Engineer: The target is DNA recombination-mediator protein A from Marseillevirus LCMAC202, possibly just one domain of it: MSYIKLDENTKLESQIYIGFSGPGNSSKEQRKYSYQLGNEIANNDWILVSGGQNKGTMNAVNRGAYKAGGLTLGILPGRDRSRVSRWVRFSTVEGDGQKRNATIINTISVLVAIGANTPGTNMKINSALKTGKPVIIFQPENSGFVQGYMAQSPKLVTITETVAETIAAIKFKLNS

The starting design is a 66-residue minibinder: NLEEEKEEFFEKVDEKLHDKLLEIYEELKKDSGSIEALMIVIDIYKKPRYYAAKIINKIFKKLKKQ

Structure prediction before any mutation:
């Protein structure tokens, strides 16, 4: 194995990465909250990480973070960046879906999931919990799924109803 | 107007920086894996543009020695 060491004058700073997952087919209210979450993530100087696609809550959260001056990172599916949200400042492509999800989950400290328990979001929640990463589920639509997650990983799962609660939960998990 | 010119300027600068950092990411990924490569590139992205350019040049010099 090989790696590149940076010299002492090129010292890297530790950054906090917050992951986001939410529905593409979304309500106006879900997009509004996603935008507000993006604002607050950027205001806390955290880096927003997502799949980076130009649709639904993902586009809204990246727009919110971008407009607040934050750094937005997207790890896109497929073979190119053609479907990237314009609000993603840096993006890469990972065509292998499992490797893409692993890269996202292993990069972040906390995952924020909005509302719907779509297959993609459910996969990211399960991956985060298996990796020992805290998950904050904002306004879940199906309490049955949420109760399952809480029963399996009670120390990792937090349910929130407001943006302010979500930010507070992130801060709590980062200091735990 | 002036506001539109500022927005266009920043968009062009960000795109050029993005392309250079993506090239670095792909090379670093070969040696360090995706996670470390992402973190290095993102940290460079957050630096002031002049300082980022110096770091980019150092990294390319090291990559050429391989």
């Amino acid at each position: 194995m090989s790696y590149i060491k940076l010299d002492e004058n090129t010292k890297l700073e530790s950054q906090i990465y917050i992951g986001f997952s939410g529905p593409g087919n979304s309500s106006k209210e879900q997009r509004k909250y996603s935008y507000q979450l993006g604002n607050e993530i950027a205001n806390n100087d955290w880096i927003l990480v997502s799949g980076g696609q130009n649709k639904g809550t993902m586009n809204a959260v990246n727009r919110g973070a971008y407009k607040a001056g934050g750094l937005t990172l997207g790890i896109l599916p497929g073979r190119d960046r053609s479907r990237v949200s314009r609000w993603v400042r840096f993006s890469t492509v990972e065509g292998d879906g499992q490797k893409r999800n692993a890269t996202i989950i292993n990069t972040i400290s906390v995952l924020v999931a909005i509302g719907a328990n779509t297959p993609g979001t459910n996969m990211k929640i399960n991956s985060a919990l298996k990796t020992g990463k805290p998950v904050i589920i904002f306004q879940p639509e199906n309490s049955g799924f949420v109760q399952g997650y809480m029963a399996q990983s009670p120390k990792l799962v937090t349910i929130t109803e407001t943006v302010a609660e979500t930010i507070a939960a992130i801060k709590f998990k980062l200091n735990s | 107007n002036l506001e539109e010119e500022k927005e266009e300027f920043f968009e062009k600068v960000d795109e050029k920086l993005h392309d250079k950092l993506l090239e670095i990411y792909e090379e670093l990924k070969k040696d360090s894996g995706s996670i470390e490569a992402l973190m290095i590139v993102i940290d460079i992205y957050k630096k002031p543009r002049y300082y980022a350019a110096k770091i980019i040049n150092k990294i390319f010099k090291k990559l050429k020695k391989q």

Where does it sit?

Analyst: Binder helices 1 and 2 cover a largely hydrophobic patch of target strands, including Y17, I47, L71, L73, F90 and T92. Helix 3 lies by the target's N-terminal stretch. All structures here are predicted, and each outcome is inferred from a computed interface score, not measured.

Engineer: What does F10W/I42V do?

Analyst: The modelled interaction gets stronger, making this the working design. Binder position 10, in helix 1, has no steady contact either way. In helix 2, V42 keeps target Y17, I47, L71 and L73 but gives up F90, which binder Y25 and L38 pick up. A smaller side chain may let the helices settle, though neither change is isolated.

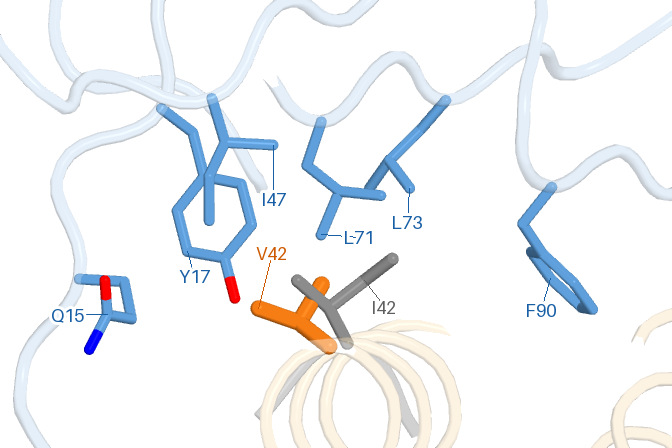
I42V beside target Y17, I47, L71, L73 and F90, with the old side chain gray, the new one orange and target residues blue. Dashes in these pictures mark polar contacts in a single prediction; a bond that most other predictions lack is treated as absent in the text.

Engineer: And D31L/K58H/L63T?

Analyst: It is inferior by the score. Binder D31, ending helix 1, and K58, in helix 3, only graze the target, and none of the replacements holds a contact. The pose shifts and helix 1 loses polar links to target R81, R86 and S91, for no evident local reason.

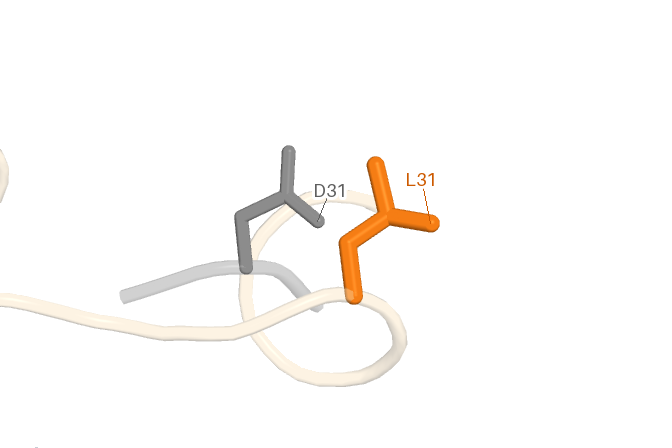
D31L, with the old binder laid onto the new pose and no target residue near enough to draw.

Engineer: What about K29D/I55P/L63M?

Analyst: Predicted binding weakens and the pose moves. In helix 1, K29 brushes target E94, whereas D29 brushes R81 and T92. Positions 55 and 63 make no steady contact, but proline may distort helix 3, so the charge reversal is only one suspect.

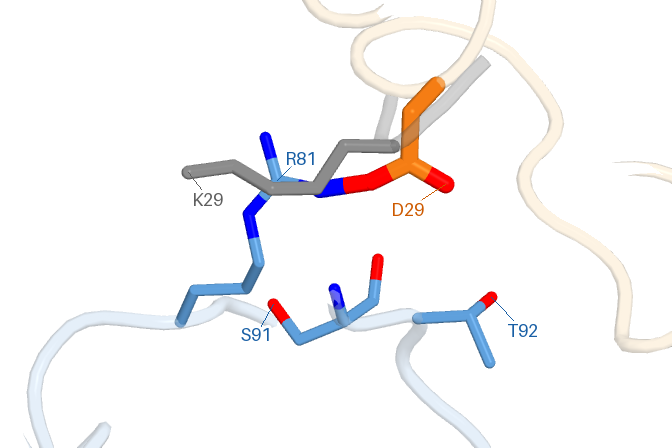
K29D near target R81, S91 and T92, with the old binder laid onto the new pose.

Engineer: How does E11Q/Y51W fare?

Analyst: The modelled interaction gets weaker. Neutral Q11, in helix 1, loses the salt bridge to target R86. In helix 3, Y51 hydrogen-bonds to target D7, while tryptophan, lacking the hydroxyl, rests against N9. Either loss could matter.

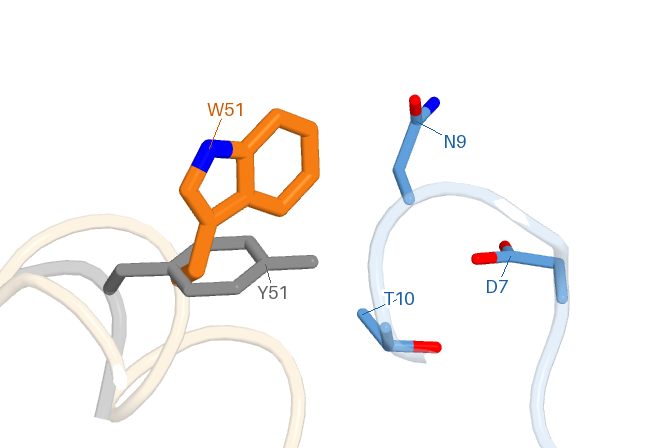
Y51W with target D7, N9 and T10.

Engineer: What happens with Y25N/I35F/Y45D?

Analyst: It is far inferior by the score, with no reliable pose. In the working design, Y25 of helix 1 covers target F90 and T92. In helix 2, I35 meets target N106 and Y45 lies against L71 and F90. Trading both rings for small polar groups probably strips hydrophobic cover, and F35 may add crowding.

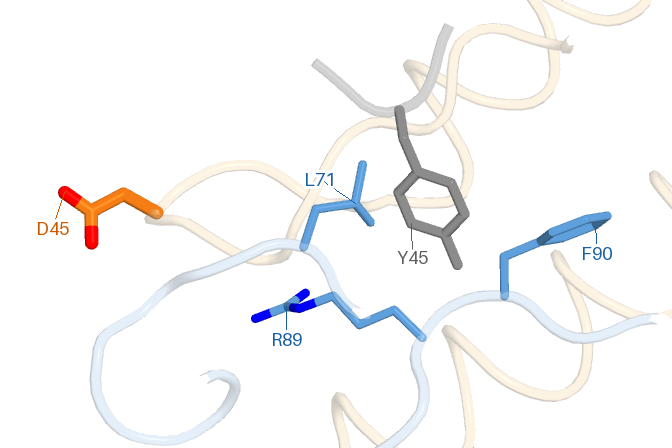
Y45D by target L71, R89 and F90, with the mutant laid onto the earlier pose.

Engineer: And D31W/V42I?

Analyst: This is predicted to weaken binding. W31 finds no steady partner. Restored I42 reaches target F90 but loses I47 and L71, and the pose shifts, breaking helix 1's links to R81 and R86. That fits limited room at 42, although W31 may contribute.

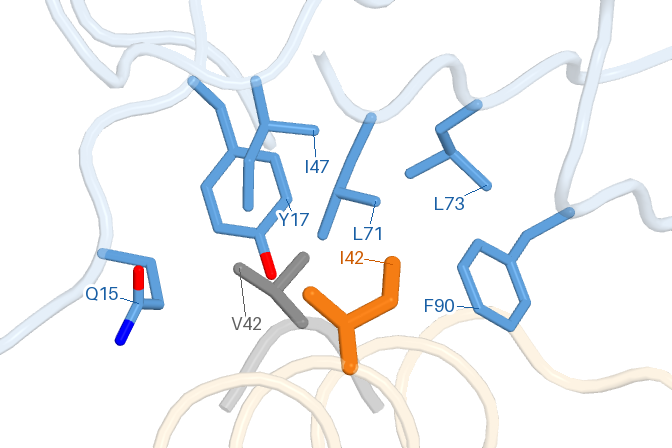
V42I among target Y17, I47, L71, L73 and F90.

Engineer: What of D31E/E36S/L63G?

Analyst: The modelled interaction weakens. Binder D31 and helix 2's E36 lose faint contacts with target Y3 and M1, and G63 may loosen helix 3. As the pose shifts, binder Y45 loses target R89 and F90, but no single change clearly accounts for that.

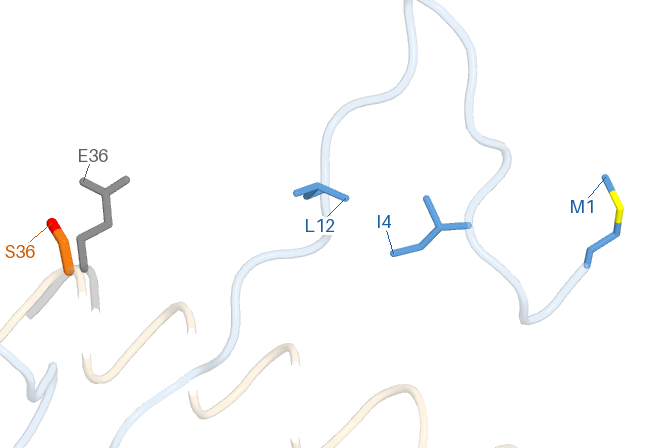
E36S near target M1, I4 and L12.

Engineer: What does E11A/L38D/D43G give?

Analyst: Predicted binding is much weaker, and the binder cannot be placed confidently. A11 cannot form the salt bridge to target R86. In helix 2, L38 normally touches target F90, and D43 touches T10 and L12. Burying a carboxylate beside F90 is probably costly, and glycine may destabilize the helix.

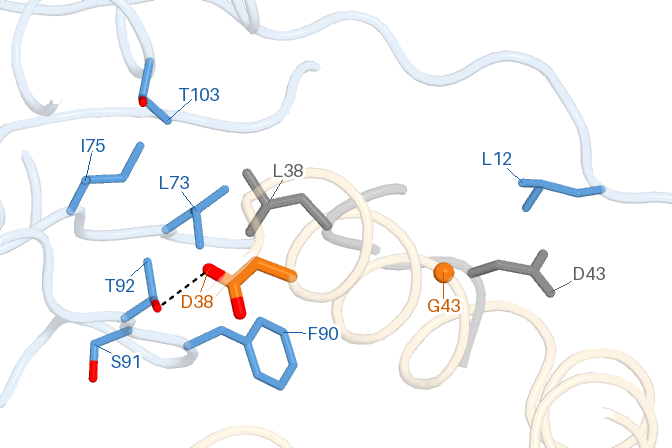
L38D and D43G with target L12, L73, F90 and T103.

Engineer: And Y25H/K62E?

Analyst: The score puts it far behind, with no dependable pose. Histidine is smaller and more polar than tyrosine, so it may cover target F90 and T92 poorly. However, the mutant also reverses the charge of helix 3's K62, which lies against target L6.

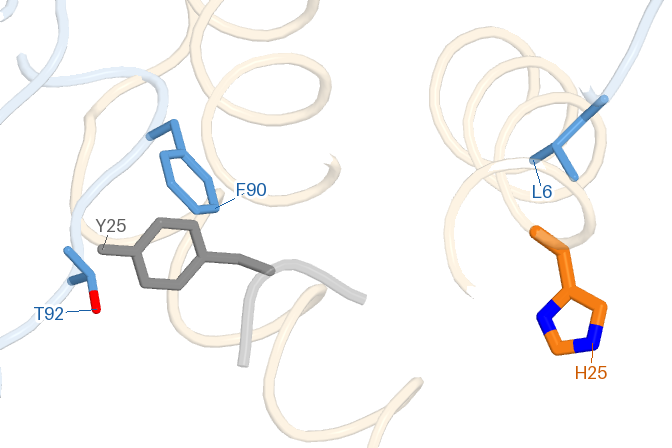
Y25H with target L6, F90 and T92, the mutant laid onto the earlier pose.

Engineer: What about K29E alone?

Analyst: The modelled interaction gets far weaker, and no convincing pose emerges. Binder K29 sits near target E94, so repulsion is plausible and would also fit the K29D mutant. Still, so light a contact does not explain the size of the drop.

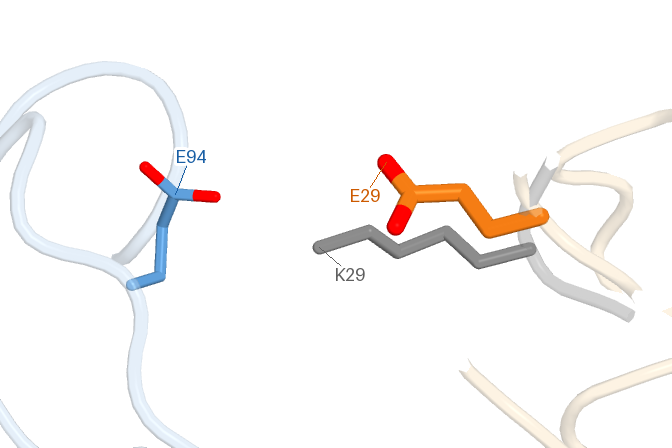
K29E near target E94, with the mutant laid onto the earlier pose.

Engineer: How about Y45M?

Analyst: It is far superior by the score and becomes the working design. Tyrosine touches target L71 and F90 and hydrogen-bonds to the R89 backbone. Methionine gives up that bond but nestles against all three, and binder K46 gains L71. A flexible hydrophobic chain seems to fit here better than a rigid ring.

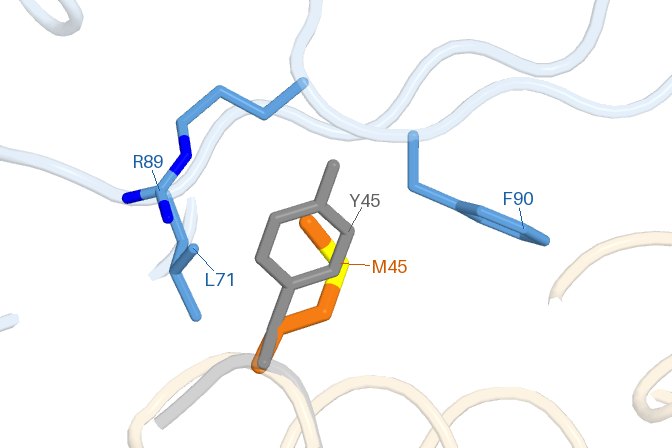
Y45M against target L71, R89 and F90.

Engineer: And M39F/V41E?

Analyst: Predicted binding falls sharply, leaving no trustworthy pose. Both positions are in helix 2, where M39 meets target Y17 and V41 meets F90. Phenylalanine may be too rigid, and glutamate brings charge to a nonpolar surface. Their effects cannot be separated.

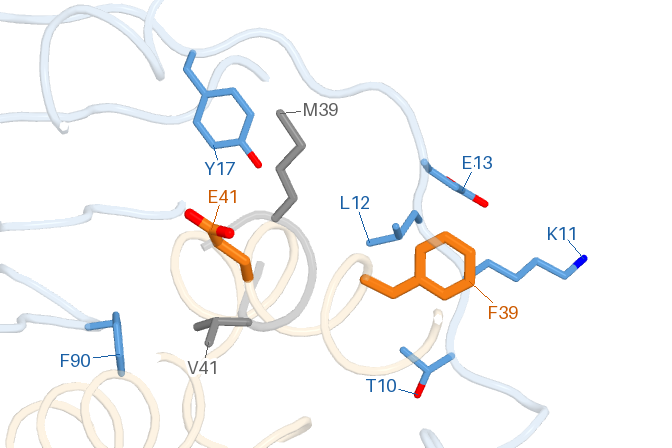
M39F and V41E near target L12, Y17 and F90, with the mutant laid onto the earlier pose.

Engineer: What does E11V/I44V do?

Analyst: The modelled interaction gets weaker. Binder V11 merely grazes target Y66, in place of the salt bridge to R86. Position 44, in helix 2, has no steady contact before or after, so the lost charge pair is the more visible suspect.

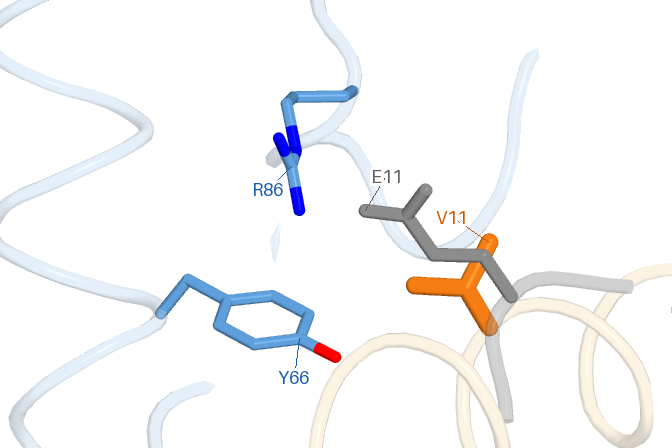
E11V with target Y66 and R86.

Engineer: And K47M?

Analyst: It is inferior by the score. Binder K47, in the loop after helix 2, lightly touches target N9 and T10, and methionine keeps neither contact. The distant bridge from binder E11 to target R86 also goes. Lysine may suit this polar edge better, but the contacts say little.

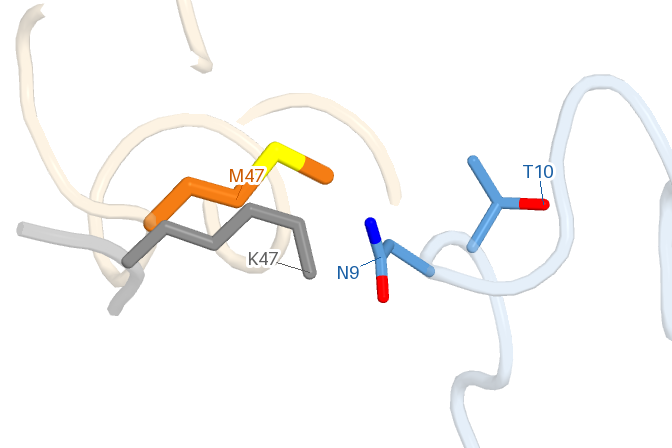
K47M near target N9 and T10.

Engineer: What about V42A/D43N/A53K?

Analyst: It is predicted to strengthen binding, and the changes are kept. Binder A42 retains only target Y17. Where D43 just skims the target, N43 lies against L12 and E13 and hydrogen-bonds to the E13 backbone. K53, in helix 3, has no steady contact. Less bulk at 42 and no negative charge beside E13 may allow a closer approach, though neither is isolated. The bridge from binder E11 to target R86 disappears, so it seems dispensable here.

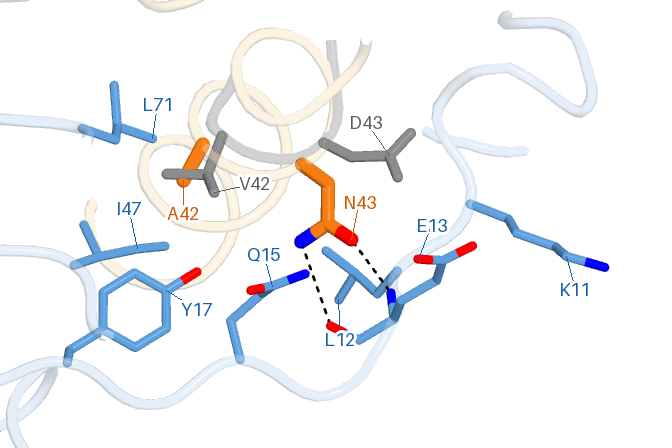
V42A and D43N with target L12, E13, Y17, I47 and L71.

Engineer: Which design is best overall?

Analyst: That last mutant, carrying F10W/I42A/D43N/Y45M/A53K relative to the start. It is far superior to the start by the score, with a confidently predicted interface: NLEEEKEEFWEKVDEKLHDKLLEIYEELKKDSGSIEALMIVANIMKKPRYYAKKIINKIFKKLKKQ

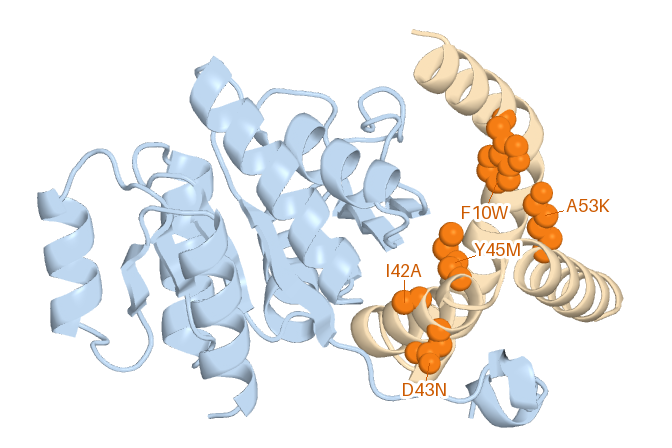
The final complex, target pale blue and binder pale orange, with side chains that differ from the start as orange spheres.

Engineer: So what does this target want from a binder?

Analyst: The predictions favor hydrophobic cover around target F90, supplied by binder L21, L22, Y25, L38, V41 and M45, with M39 on target Y17. Methionine at 45 has the clearest support, since it improves the score by itself. A small residue at 42 and a neutral hydrogen-bonding one at 43 are favored in combination.

Around the rim, the best model pairs binder H18 and D19 with target R81, S34 with T103, K29 with E94, and K46 with D45. The predictions favor keeping lysine at 29 and 47, and especially avoiding glutamate at 29. On evidence from combined changes, they also argue against acids at 38, 41 and 45, smaller polar residues at 25, extra bulk at 42, and proline or glycine in the helices.